The binder covers a largely helical face of a hemerythrin family protein from Bacillota, where exposed leucines, valines and aromatic rings are interspersed with polar side chains. All structures and outcomes here are computer predictions, not measurements.

The target sequence is MAIKWNETLAVGVSEIDEQHRGLFDMLSRLLEACNQGKGKETVGSMIDFLEDYAAKHFSSEEKLQIASGYPQYKAHQGMHREYLQNVAGLRAKLEEQGPTLSFVITVNKTVVDWITNHIKKADRELGQHLQSKSK

The starting design, a three-helix minibinder, is QEQSEEEKEILQKLAEENMELAEELAEEAKSGGSGGPFFPIMMIIFQILLIAMVQGNPELAEEIFERFMRALQSQ

Modelled complex:
Amino acid sequence: MAIKWNETLAVGVSEIDEQHRGLFDMLSRLLEACNQGKGKETVGSMIDFLEDYAAKHFSSEEKLQIASGYPQYKAHQGMHREYLQNVAGLRAKLEEQGPTLSFVITVNKTVVDWITNHIKKADRELGQHLQSKSK
Amino acid sequence: QEQSEEEKEILQKLAEENMELAEELAEEAKSGGSGGPFFPIMMIIFQILLIAMVQGNPELAEEIFERFMRALQSQ
Repeated sequence: MAIKWNETLAVGVSEIDEQHRGLFDMLSRLLEACNQGKGKETVGSMIDFLEDYAAKHFSSEEKLQIASGYPQYKAHQGMHREYLQNVAGLRAKLEEQGPTLSFVITVNKTVVDWITNHIKKADRELGQHLQSKSK
Repeated sequence: QEQSEEEKEILQKLAEENMELAEELAEEAKSGGSGGPFFPIMMIIFQILLIAMVQGNPELAEEIFERFMRALQSQ
């Protein structure tokens, strides 16, 4: 199975589209590692990529918030820093526990809980703000 | 170890829950039209791949990616 970036997925913003292409490149590498029986050995690289990608994504999103005058910018930025701190802790836990079931559950809780809270309160509000400004 | 079947069930259920959340977010994004919740969806997909990597289960990893790509392309 070949994993390929599809240009219909592009949103038309060069910085964002490059970040999305990087995600698909990493997905392809992770799938191939799993197919070769090297999944557990690759978990560290996956966590490192997630930290780097989140930092880049948040930086791009914060630029949009500043440019559009989003009034809750500082609160949203605070939530981004909290997430990055939580993700940084995951690398240390991987080194302590290894890629165990307990580690997987911890990562899932950290990522999913943050995503659902962030969507409900911050990202949804930002999206509506940006849409109203684009008029 | 002797808990491997139980661990497999826990991981499989977790993967299904994450996939359902990703599909719900993808459906919501269709009405938005811009790069709405792309980041959250991708983070959930990475989480499911983590499960597949820890299990040594490449069939799950391929299934998740195919379902995700199909959902994105159905726009």

Each design makes its changes to the best design so far and is compared with it.

Is predicted binding worse or better with L14F and M53K? The binder's L14, in helix 1, touches target N108, while M53, in helix 2, lies against target L30, G39, T42, V43 and M46. Worse, so the starting design stays. No reliable bound structure emerges. A charge in that greasy patch may be costly, though the bulkier F14 could also be responsible.

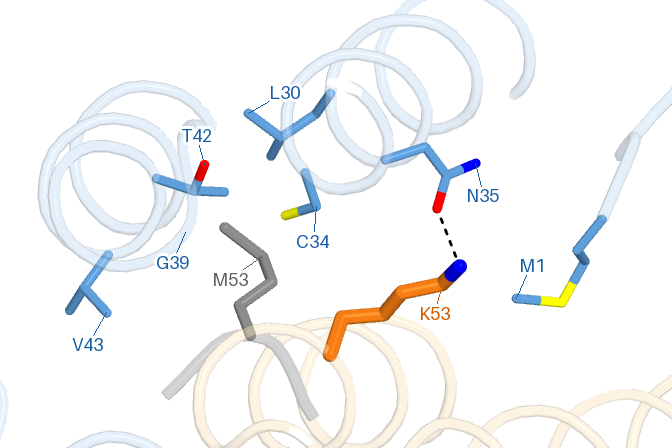
M53K is shown near target L30, T42 and V43, with the old side chain gray, the new one orange and target residues blue. Dashes in these pictures mark polar contacts in a single prediction; the discussion ignores those that don't recur across predictions.

Is a design with I10M and I45A predicted to bind worse? I10 in helix 1 rests on target L101, and I45 in helix 2 grazes target L27. No, it is equivalent, and is not kept. M10 still meets L101 and A45 has no lasting contact, suggesting that neither isoleucine is essential.

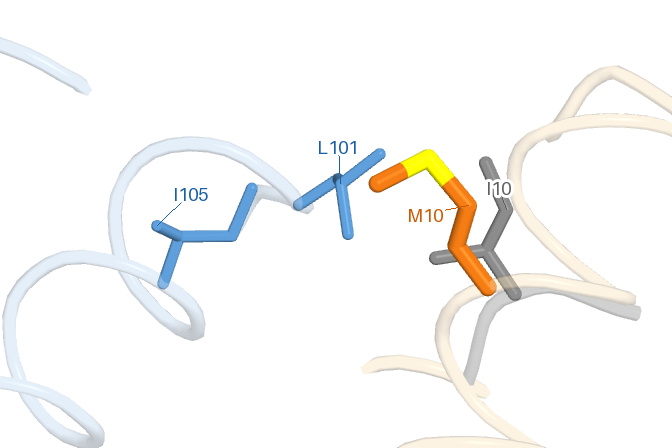
I10M is shown with target L101 and I105.

Do Q3F and Q47L disrupt the modelled association? Q3, in the opening loop, has no stable contact; Q47 in helix 2 hydrogen-bonds to the backbone of target V104 and touches V107 and N108. No, association is promoted, and both changes carry forward. F3 reaches target L101, while L47 trades the hydrogen bond for contact with target V111. Either or both may help by covering hydrophobic surface.

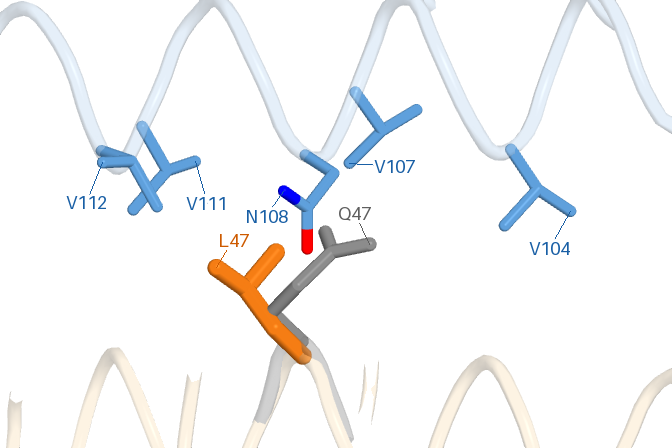
Q47L is shown with target V104, V107, N108 and V111.

Would G36F, F39Y and P58H be worth keeping? G36 is a loop residue without steady contact, F39 in helix 2 meets target Y53, H57 and W114, and P58 in helix 3 meets target C34 and N35. Yes, predicted binding improves, making this the best design so far. F36 finds no partner, Y39 loses W114 and H58 keeps the same neighbours. The binder's E62 gains a hydrogen bond to target N35, but the contacts do not identify which change helps.

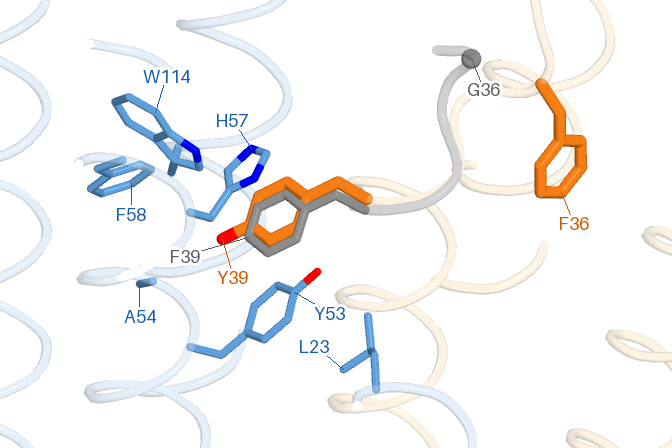
F39Y and G36F are shown with target Y53, H57, F58 and W114.

How do F38Q and L47E look for binding? In helix 2, F38 touches target H20 and L23, and L47 covers target V107, N108 and V111. Poor; predicted binding deteriorates, and both are dropped. Q38 loses L23, and E47 loses V111 despite hydrogen-bonding to the N108 backbone. Polar groups probably compensate poorly for this lost hydrophobic packing.

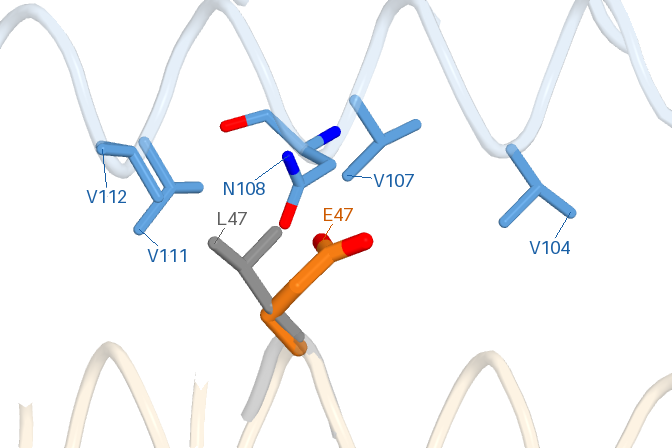
L47E is shown with target V107, N108 and V111.

Is computed binding worse or better with P40A and F65M? P40 in helix 2 touches target I119, and F65 in helix 3 spans target I3, F24, L27 and L31. Neither; it is essentially unchanged, and the pair is set aside. A40 touches both I115 and I119, while M65 keeps only I3 and L31, so the ring seems dispensable.

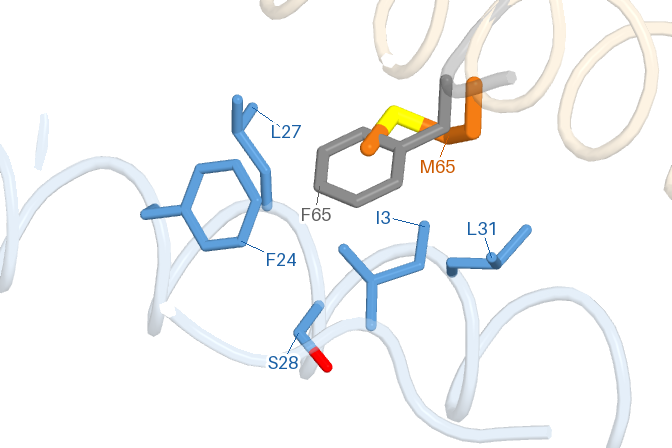
F65M is shown with target I3, F24, L27 and L31.

Is a design with L14D, N18S and L49M predicted to bind worse? In helix 1, L14 touches target I105 and N108, and N18 hydrogen-bonds to N108; L49 in helix 2 touches target L27. Yes, far worse, and it is discarded. The model cannot place the binder with confidence. A carboxylate beside I105 or a lost hydrogen bond could be responsible, but the changes cannot be separated.

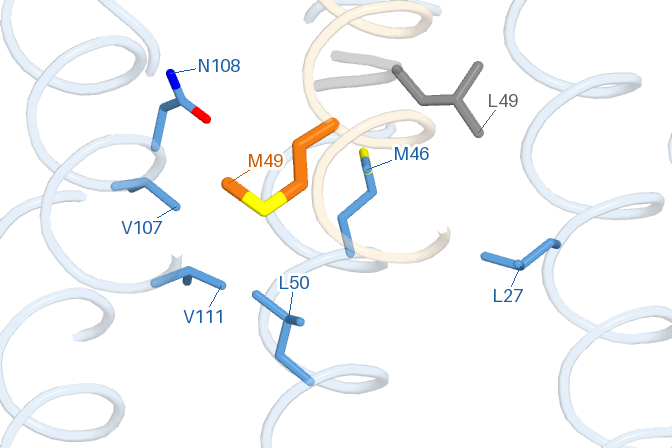
L49M is shown with target L27, M46 and L50.

Do L25F and E62K disrupt the modelled association? L25 in helix 1 brushes target I115, and E62 in helix 3 hydrogen-bonds to target N35. No, association is about the same, and neither is adopted. F25 settles against target I115 and K120, while K62 only skims L31 and N35. The hydrogen bond may matter little, or the two effects may cancel.

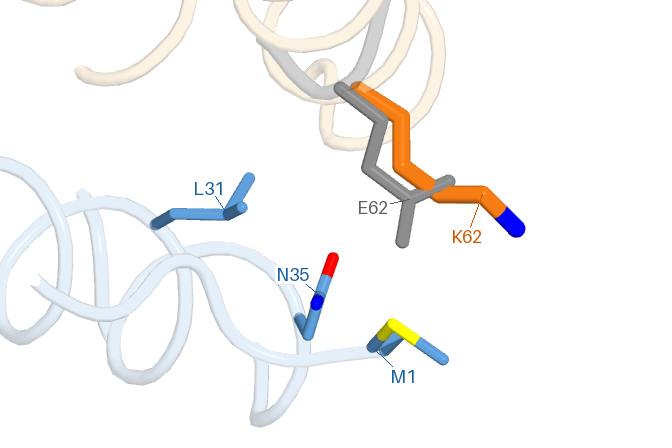
E62K is shown with target M1, L31 and N35.

Would F3A and F65I be worth keeping? The binder's F3 covers target T100 and L101, and F65 meets target I3, F24, L27 and L31. No, predicted binding declines. A3 loses its hold, while I65 keeps I3 and L31. Methionine was tolerated at 65 with those same contacts, so losing the F3 ring is the likelier cause.

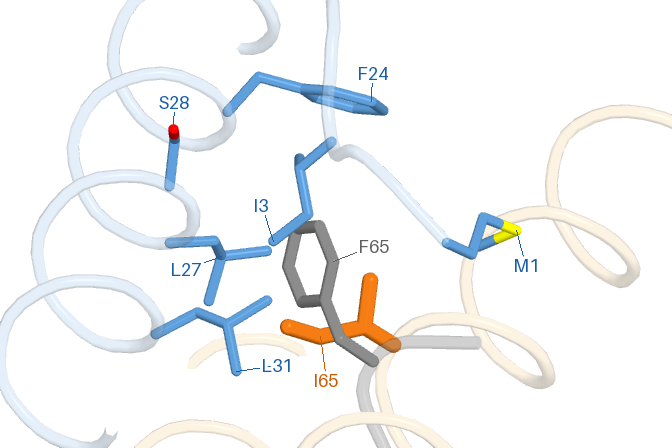
F65I is shown with target I3, F24, L27 and L31.

How do E62D and F65L look for binding? E62 hydrogen-bonds to target N35, and F65 lies on target I3, F24, L27 and L31. Unremarkable, with predicted binding unchanged, so neither is retained. The shorter D62 loses the hydrogen bond and L65 keeps every partner but F24. Both positions appear forgiving.

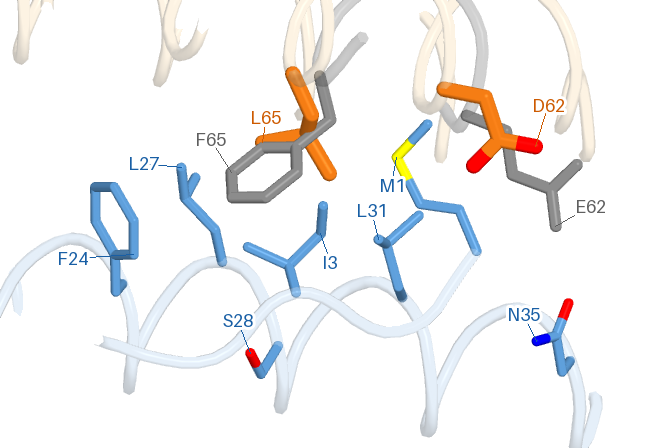
F65L and E62D are shown with target I3, F24, L27, L31 and N35.

Is predicted binding worse or better with Y39F and M43Q? In helix 2, Y39 touches target Y53 and H57, and M43 touches target L23. Better, and both enter the best design so far. F39 adds target A54, F58 and W114, and Q43 hydrogen-bonds to target Y83. Without its hydroxyl the ring may nestle better among the aromatics, while the amide supplies a polar partner for the tyrosine; either could explain the gain.

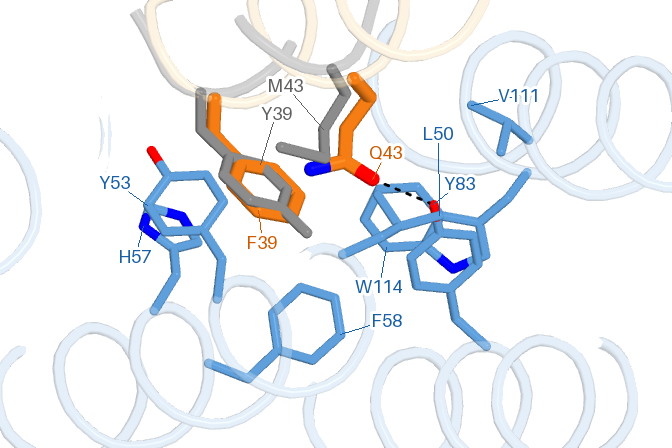
Y39F and M43Q are shown with target Y53, H57, F58, Y83 and W114.

Is a design with M42E and H58P predicted to bind worse? M42 in helix 2 lies on target L23 and L27, and H58 on target C34 and N35. Yes, it is worse, and is rejected. E42 hydrogen-bonds to target H20 and Y53 but loses L27; P58 keeps histidine's contacts. Burying a charge beside leucines may cost more than those bonds repay, although the returning proline could contribute.

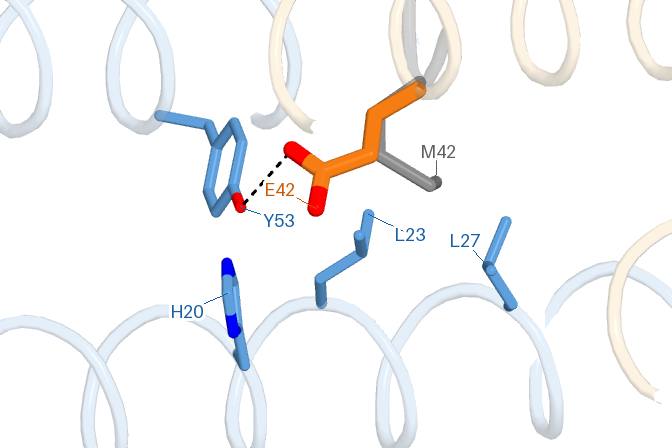
M42E is shown with target H20, L23, L27 and Y53.

Do E24M and E62L disrupt the modelled association? E24 in helix 1 has no lasting contact, and E62 now rests on target L31. No, association is unaffected, and the glutamates stay. M24 finds no partner and L62 simply takes over L31, so the added hydrophobicity apparently covers little new surface.

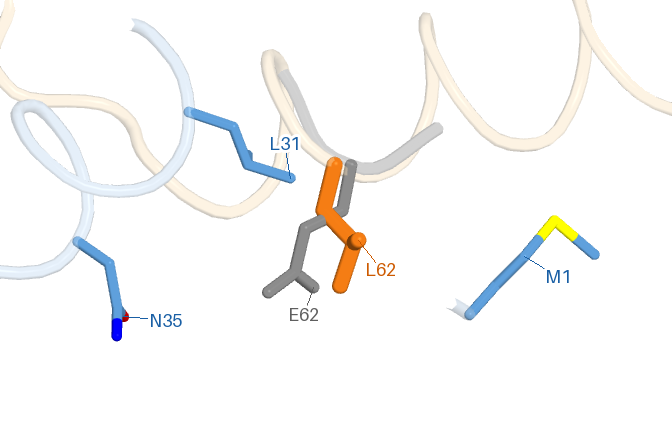
E62L is shown with target M1, L31 and N35.

Would F38Y and Q43I be worth keeping? F38 touches target H20 and L23, and Q43 hydrogen-bonds to target Y83. No, predicted binding declines. Y38 has no steady contact, and I43 touches target Y53 and I115 but cannot make the hydrogen bond. Either loss could account for the decline.

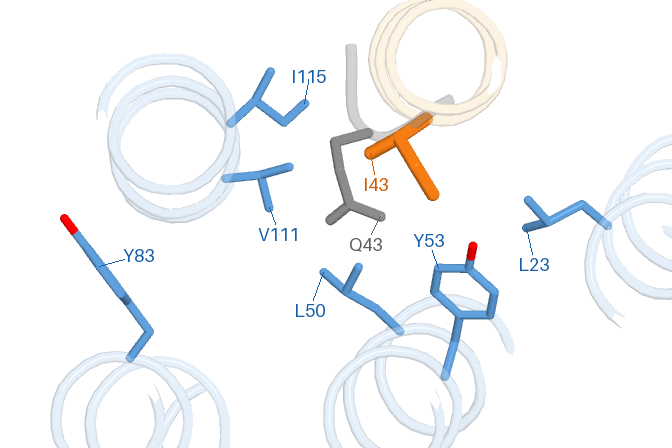
Q43I is shown with target Y53, Y83 and I115.

How do L14Q and M53I look for binding? L14 now just brushes target V104, I105 and N108; M53 touches target L30, G39 and T42 and makes a backbone hydrogen bond with target K40. Poor; predicted binding deteriorates, so neither is kept. Q14 touches N108, while I53 lies on L30, C34 and M46 without the backbone bond. Every design replacing L14 has fared worse, hinting that leucine suits this spot, though never as a lone change.

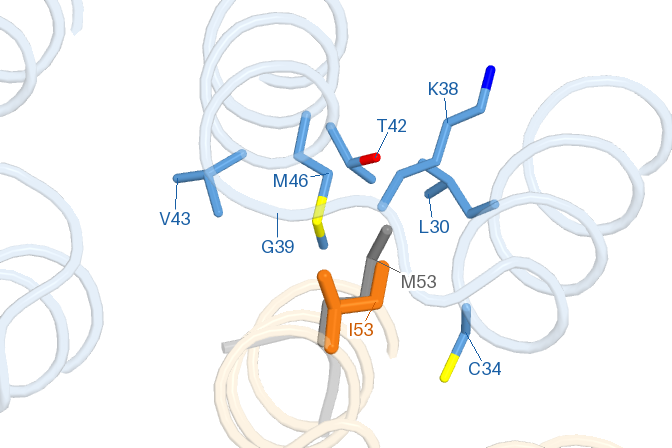
M53I is shown with target L30, C34, G39, T42 and M46.

Is computed binding worse or better with L50A, F65Y and L72I? The binder's L50 in helix 2 sits among target V43, M46, V104 and V107. In helix 3, F65 touches target M1, I3 and L31, and L72 touches target L9 and F24. Far worse, and all are dropped. A50 keeps only M46, Y65 shifts to I3, F24 and L27, and I72 keeps only L9. A cavity left by alanine is a plausible cause, though the other changes may add to it.

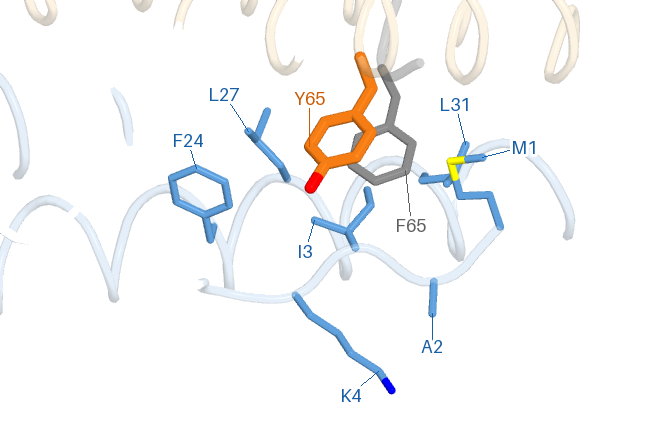
F65Y is shown with target I3, F24, L27 and L31.

Is a design with F46Y and L49I predicted to bind worse? In helix 2, F46 is surrounded by target L23, L30, M46, F49 and L50, while L49 grazes target L27, L30 and M46. Yes, it is worse, and is not adopted. Y46 exchanges L23 for L27 and hydrogen-bonds to the backbone of target M46, which I49 also touches. The hydroxyl may suit this oily pocket poorly, though branching at 49 could also matter.

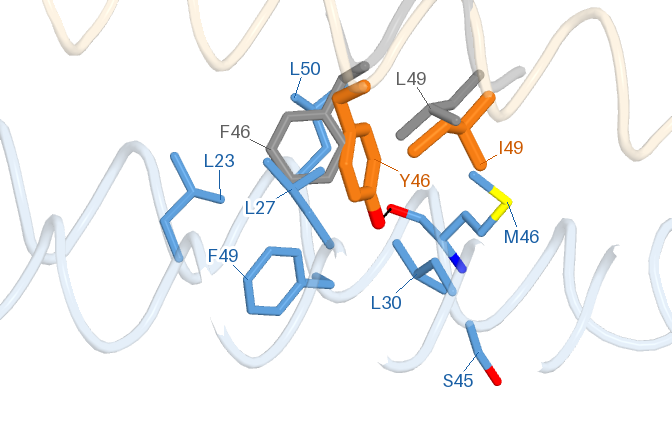
F46Y and L49I are shown with target L23, L27, L30, M46, F49 and L50.

Do N18D, M53V and F65V disrupt the modelled association? N18 hydrogen-bonds to target N108, M53 touches target L30, G39 and T42, and F65 meets target M1, I3 and L31. No, association is much the same, and none is kept. D18 preserves the hydrogen bond, V53 lies on target C34, G39 and M46, and V65 keeps the ring's partners. Valine's acceptability at 53 suggests that L14Q may have driven the earlier decline alongside M53I.

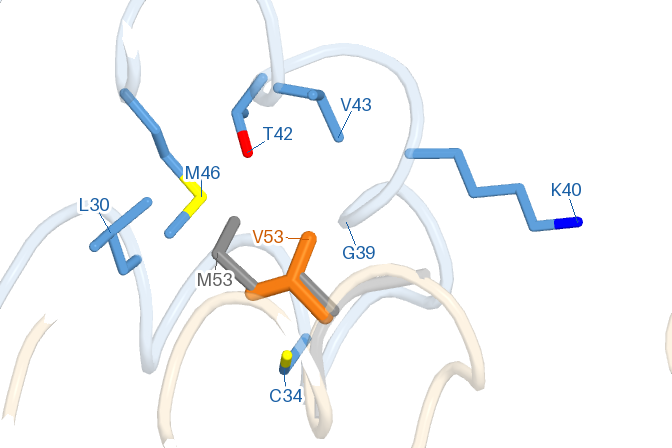
M53V is shown with target L30, C34, G39 and M46.

The best design overall carries Q3F, G36F, M43Q, Q47L and P58H, and is predicted to bind far better than the start, with a confidently modelled interface.

Its sequence is QEFSEEEKEILQKLAEENMELAEELAEEAKSGGSGFPFFPIMQIIFLILLIAMVQGNHELAEEIFERFMRALQSQ

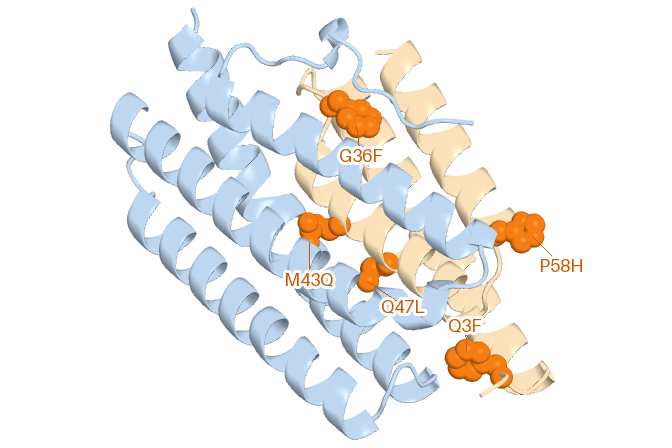
The whole final complex shows the target in pale blue and the binder in pale orange, with side chains that differ from the start as orange spheres.

The predictions favor a hydrophobic helix 2 as the heart of the interface, although grouped changes make individual credit uncertain. They favor phenylalanines at binder positions 38, 39 and 46, against target L23, the aromatic cluster around Y53 and the pocket by F49, respectively. They also favor M42 over the target's leucines, L47 and L50 against its valines, and a nonpolar residue at 53. Outside this helix, F3 over target L101 and leucine at 14 appear useful.

Polar groups are favored at particular sites: Q43 facing target Y83, and asparagine or aspartate at 18 facing target N108. Binder position 62 tolerates varied chemistry, and 65 accepts several nonpolar side chains. The predictions argue against charges at 14, 42, 47 or 53, hydroxyls on the rings at 38 or 46, and shrinking F3 or L50 to alanine, and a new hydrogen bond is no guarantee of improvement within the hydrophobic core.